Researcher: The site on this target, a translation elongation factor EFTu-like domain-containing protein, mixes greasy and aromatic side chains with charges of both signs. A nanobody has to cover that surface while making up for the water it strips from polar groups.

The target sequence is: MVEEKEDKKDQPKTEPKADKQPEGKAIGKISHYFGKLGVGIVELTGGLKVGDKIAILGATTDIEQTVESLELDHKSVEEAKSGDAIGLKVKDKTREGDTVYKL

The starting nanobody is: QWQLVESGGGLVQAGGSLRLSCTASGFTVGDYLMGWYRQTAGNEREWVAFIYEDILIEYADSVKGRFTISRDNAKNTVYLQMNSLKPEDTAVYYCAAEEAGDDDDLHWGQGTPVTVSS

Predicted complex (target, then binder):
């Protein structure tokens, strides 16, 4: 029979972090954060527009915010797409590897 | 051992132009938020311009339209082209690098003086 449900030889650490995943689609990852500017650089794997609601999640990061501005090619843009690396103003510190979700 | 070396400062007439250079060694400028600050005697260093990759450029309002920051990764160098210079641009100009992913620590060069005469 099945092996019991012990597929758990890895005991999941329960919900604190694992259950906090947002319902949105992952659309990028933070590659750099510059605290002087409050800007995270995001390497996009999906589209993003000014006005979208996003979540940024990582081991020490849990941010929800609206996109107020996007920087690309050294100027503000209204939208960006998969493959772009963009500057995103963020309301709190982020870390490399944090995932950006479009909600 | 990392190092930032500025060059290109000097004396110039108002309305003239100068190009400052900042060459890095020990690290790659493309991995950092690179910037220029300036300082006059008795005042705090004032932020002038920042650049990161082909993504982010910012200028202080006092220099927009007159100064241009740029980067040459093959030479590991950041430039500040200063046009339409005014006497109030007189200062010691410093190159700086902010480490990505860390706190706000800046690494500084030694500075290059710029004097703009009437």

Modeller: Numbering runs sequentially along each chain, with no antibody scheme. All structures here, and all verdicts on whether a swap strengthens, weakens or preserves binding, are computed rather than measured.

Researcher: What happens with D54Y and L56R, both in the binder's CDR2?

Modeller: That design is predicted to bind more weakly than the start. Originally, D54 forms a main-chain hydrogen bond with target D73, and L56 rests against target E71. Arginine might seem a natural partner for that glutamate, but the variant cannot be placed reliably, so its contacts are unknown and neither swap can be singled out.

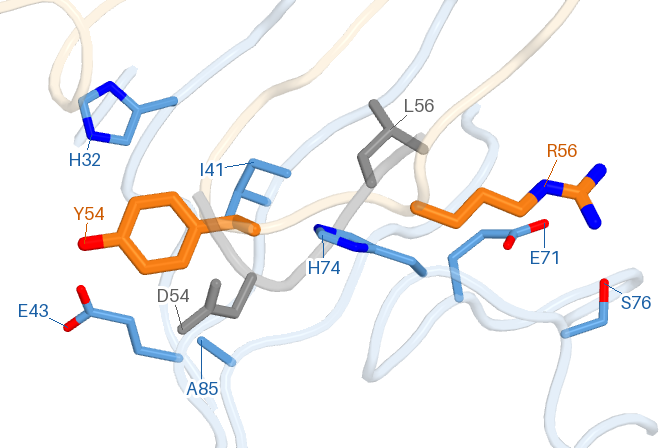
D54Y and L56R, laid onto the earlier pose near target I41, E71 and H74, with old side chains gray, new ones orange and target residues blue. In every panel, a dashed line is a polar contact in that particular model; the text goes by what most predictions agree on, which may be fewer bonds.

Researcher: And L33Y in CDR1 with I55T in CDR2?

Modeller: The pair is predicted to destabilize the complex. Binder L33 touches target F34 and L37, while I55 nestles among target I41, A85 and I86. Tyrosine may crowd the first patch, or the smaller, more polar threonine may suit the second poorly, but no dependable structure settles it.

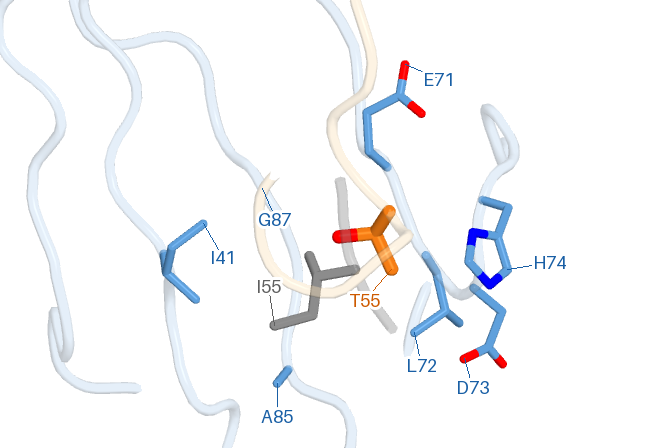
I55T, with target I41, D73, H74 and A85.

Researcher: What about Y52R alone, in CDR2?

Modeller: It is predicted to bind far more weakly, so the start remains the running best. Binder Y52 lies against target H32, F34 and I41 and hydrogen-bonds to the histidine. The arginine's position is uncertain, but a flexible, charged chain is probably a poor substitute for a flat ring on this largely nonpolar surface.

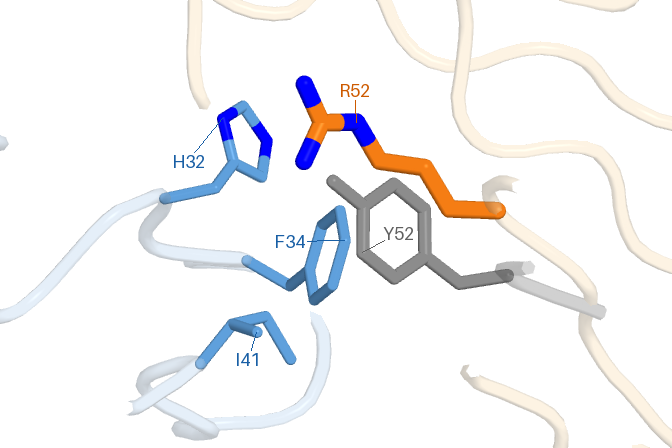
Y52R, with target H32, F34 and I41.

Researcher: Suppose the swap is Y52F, together with Y32A in CDR1.

Modeller: This design is predicted to bind more tightly and becomes the running best. F52 gives up the hydrogen bond but still meets target H32, F34 and I41, suggesting that the ring matters more than the hydroxyl. Binder position 32 has no lasting contact before or after, and binder D104 loses touch with target K36. Both swaps carry forward, with the credit unresolved.

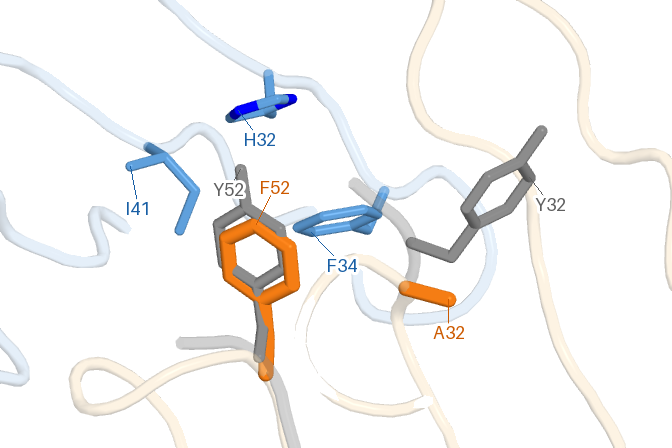
Y52F and Y32A, with target H32, F34 and I41.

Researcher: How do I55V and L56V fare in CDR2?

Modeller: Weaker binding is predicted. Each valine is a carbon smaller than the residue it replaces, which could loosen the fit of position 55 against target I41, A85 and I86, or of position 56 against target E71. That is an inference, since the variant has no trustworthy placement.

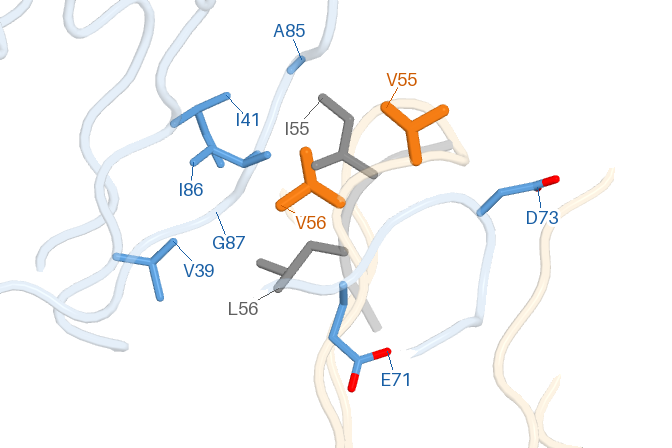
I55V and L56V, with target I41, E71, A85 and I86.

Researcher: What of I51T in CDR2 plus D102A in CDR3?

Modeller: Predicted binding is about the same, and neither swap is kept. T51 only grazes target H74, which the isoleucine leans on. A102 loses the aspartate's salt bridge to target R95 and a backbone hydrogen bond with K93. Meanwhile, binder D54 gains a main-chain bond with target H74, and L56 reaches target V39 and I41. The gains may offset the losses.

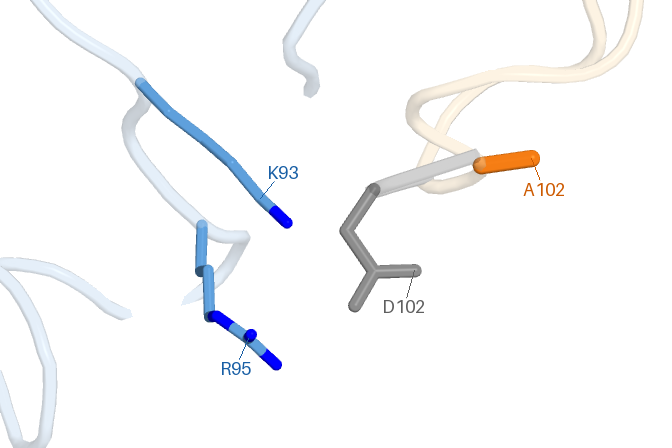
D102A, with target K93 and R95.

Researcher: And L56T in CDR2 with E98M in CDR3?

Modeller: Together they are predicted to destabilize the complex greatly. In the running best, L56 sits against target E71, and E98 only brushes target F34, G35 and K36. Those modest contacts do not explain so large a loss, and the variant's arrangement is too uncertain to help.

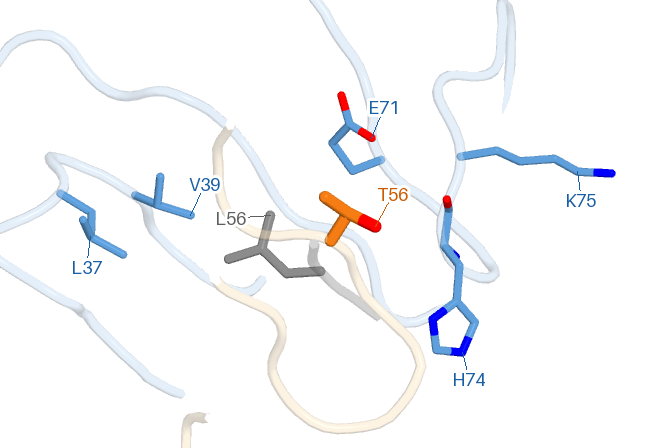
L56T, with target L37, V39, E71 and H74.

Researcher: What does I57A do in CDR2?

Modeller: It is predicted to stabilize the complex, and it carries forward. Alanine retains the isoleucine's contact with target H74 and adds a backbone hydrogen bond to target E71. Its neighbour L56 also settles against target V39 and I41. A smaller side chain plausibly lets this stretch of the binder sit closer.

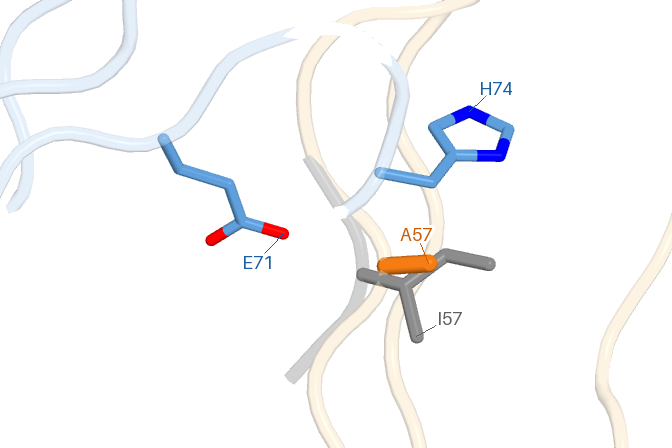
I57A, with target E71 and H74.

Researcher: How about D104N in CDR3?

Modeller: Tighter binding is predicted, making this the running best. The aspartate has no persistent contact at this stage, whereas asparagine touches target G35 and hydrogen-bonds to its backbone. The two are similar in size, but the neutral amide can donate a hydrogen bond, which may be the advantage.

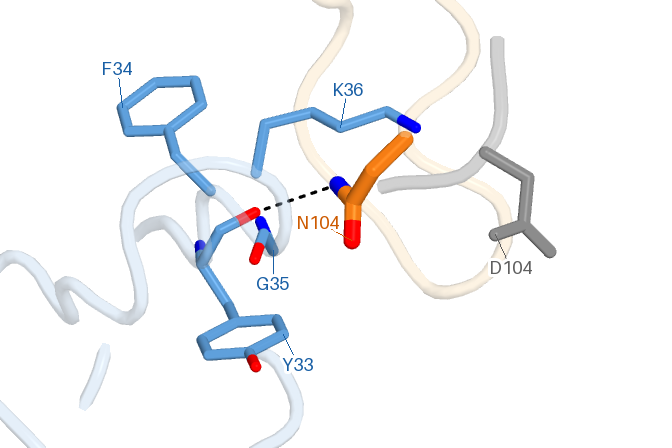
D104N, with the old binder laid onto the new pose beside target Y33, F34, G35 and K36.

Researcher: And L106I, further along CDR3?

Modeller: Binding is predicted to be essentially unchanged, so leucine stays. Both isomers lie against target K36, which seems indifferent to their branching. A close approach between two acids, binder D54 and target D73, disappears without evident net benefit.

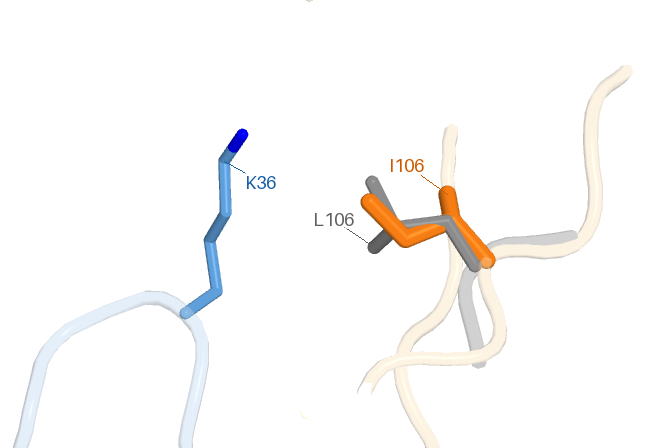
L106I, with target K36.

Researcher: What comes of L33Q in CDR1?

Modeller: The design is predicted to bind more weakly. Leucine touches both F34 and L37 on the target, while glutamine keeps only F34. Other contacts rearrange, with binder F50 and L56 reaching target F34 as E98 leaves it. A polar amide probably covers this hydrophobic pair less well than leucine.

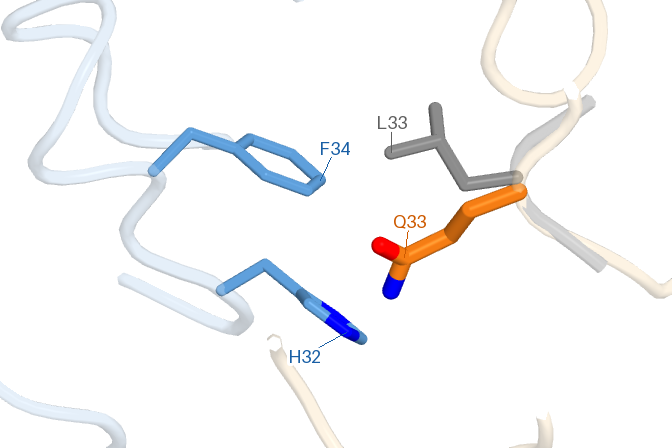
L33Q, with the old binder laid onto the new pose beside target H32 and F34.

Researcher: What about G101L in CDR3?

Modeller: That swap is predicted to destabilize the complex. Glycine makes a main-chain hydrogen bond with target Y33, while leucine finds no stable contact. Binder E98 also loses its bonds to the backbone of target G35 and K36. The added bulk may disturb a loop shape that glycine permits.

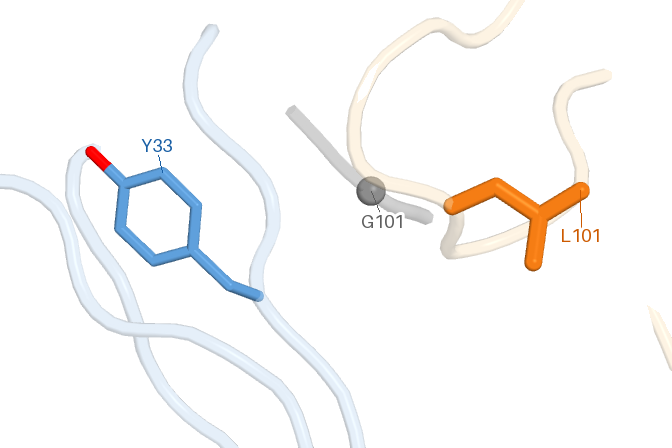
G101L, with target Y33.

Researcher: How does I55K fare in CDR2?

Modeller: Much weaker binding is predicted. Isoleucine fits against target I41, A85 and I86 and pairs its backbone with that of target H74. Lysine loses all of this and lies against target D73. The whole binder shifts, and its I51 and E53 let go of H74 too. The cost of burying a charge is a likely cause, and it points to I55 as a hydrophobic anchor.

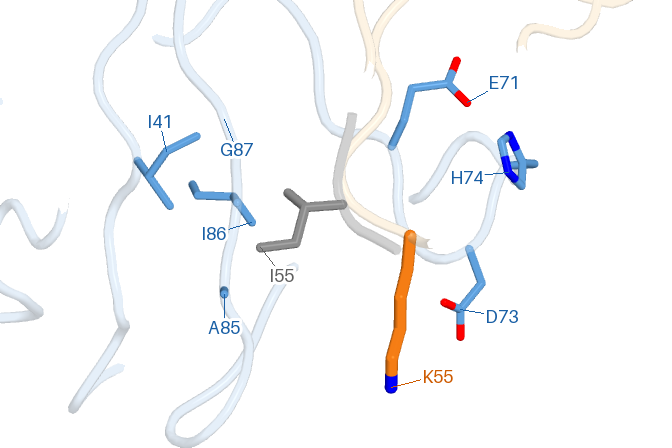
I55K, with target I41, D73, H74, A85 and I86.

Researcher: And N104Y in CDR3?

Modeller: It is predicted to bind more weakly, so asparagine stays. The contact and hydrogen bond with target G35 vanish, and tyrosine makes no lasting replacement. Taken with the aspartate result, this suggests that a compact amide suits the target's loop backbone better than an acid or a large ring.

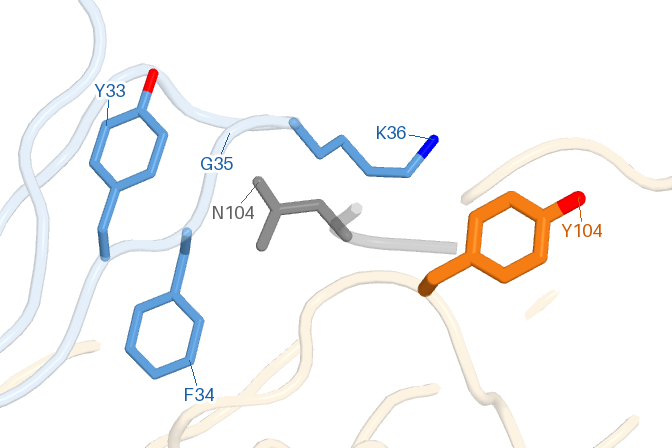
N104Y, with target Y33, F34, G35 and K36.

Researcher: What happens with E53R in CDR2?

Modeller: The charge reversal is predicted to stabilize the complex, and it joins the running best. Both residues make the same backbone hydrogen bond to target H74, so direct contacts do not explain the gain. One possibility is a better charge balance, since the acidic CDR2 faces target E71 and D73.

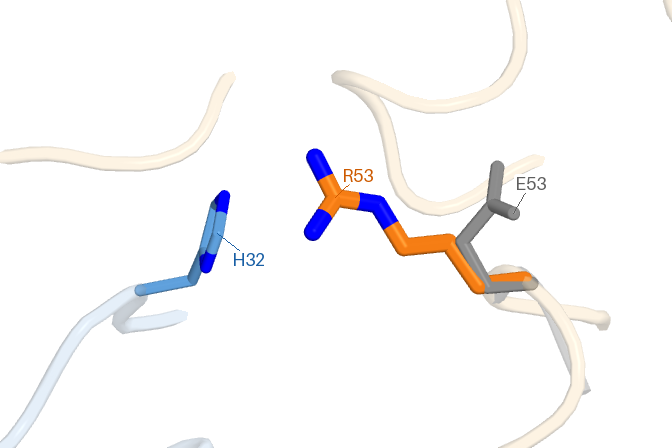
E53R, with target H32.

Researcher: And R53G at that same position?

Modeller: This design is predicted to bind more weakly, and arginine is retained. The backbone bond to target H74 survives, so again the contacts offer no answer. Glycine removes the positive charge and makes the loop more flexible, and either could matter.

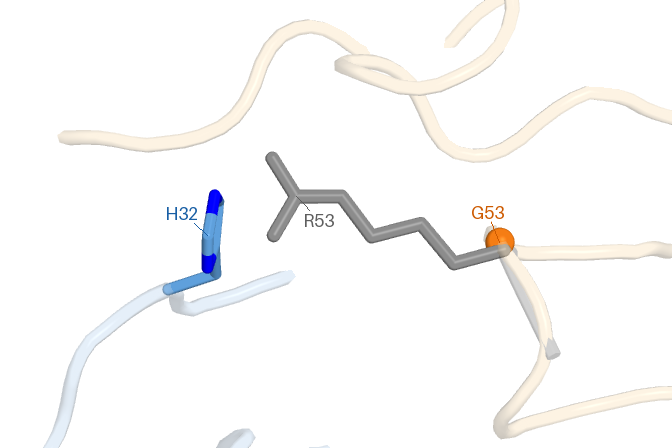
R53G, with target H32.

Researcher: What do A100S and L106E do together in CDR3?

Modeller: They are predicted to make the nanobody bind more tightly, and both are kept. Serine preserves alanine's contacts with target H32 and F34 and adds hydrogen bonds to target E96 and the Y33 backbone. L106 has no steady partner by this point, whereas glutamate forms a salt bridge with target K36. Binder G101 loses its bond to target Y33. Both swaps supply plausible polar partners, but their contributions cannot be separated.

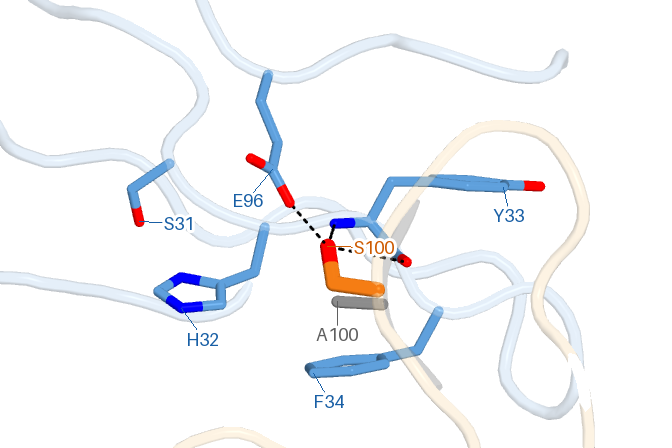
A100S, with target H32, Y33, F34 and E96.

Researcher: Which design is best overall?

Modeller: That one, which is predicted to bind far more tightly than the start and has a confidently modelled interface. It carries Y32A, Y52F, E53R, I57A, A100S, D104N and L106E.

Its sequence is: QWQLVESGGGLVQAGGSLRLSCTASGFTVGDALMGWYRQTAGNEREWVAFIFRDILAEYADSVKGRFTISRDNAKNTVYLQMNSLKPEDTAVYYCAAEESGDDNDEHWGQGTPVTVSS

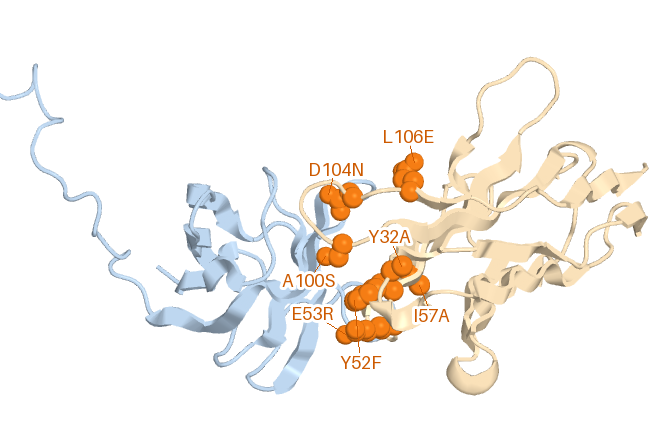
The whole final complex, with the target pale blue, the binder pale orange and side chains that differ from the start as orange spheres.

Researcher: So what does this target want from a binder?

Modeller: The predictions favor a hydrophobic centre: isoleucine at binder position 55 against target I41, A85 and I86, an aromatic ring at 52 against target H32, F34 and I41, and leucine at 33 over target F34 and L37. Beside it, the CDR2 backbone hydrogen-bonds to target E71, D73 and H74, with a small alanine preferred at 57 and, for less clear reasons, arginine at 53.

In CDR3 they favor well-placed polar groups: glutamate at 98 bonding to the backbone of target G35 and K36, and asparagine at 104, which in the final model bonds to the backbone of target Y33. Serine at 100 and glutamate at 106 are favored as a pair, meeting target E96 and K36 respectively.

The clearest things to avoid, by these predictions, are long, positively charged side chains at binder positions 52 and 55, and the combination of L56T with E98M. Glutamine at 33, glycine at 53 and bulky residues at 101 or 104 are also expected to weaken binding.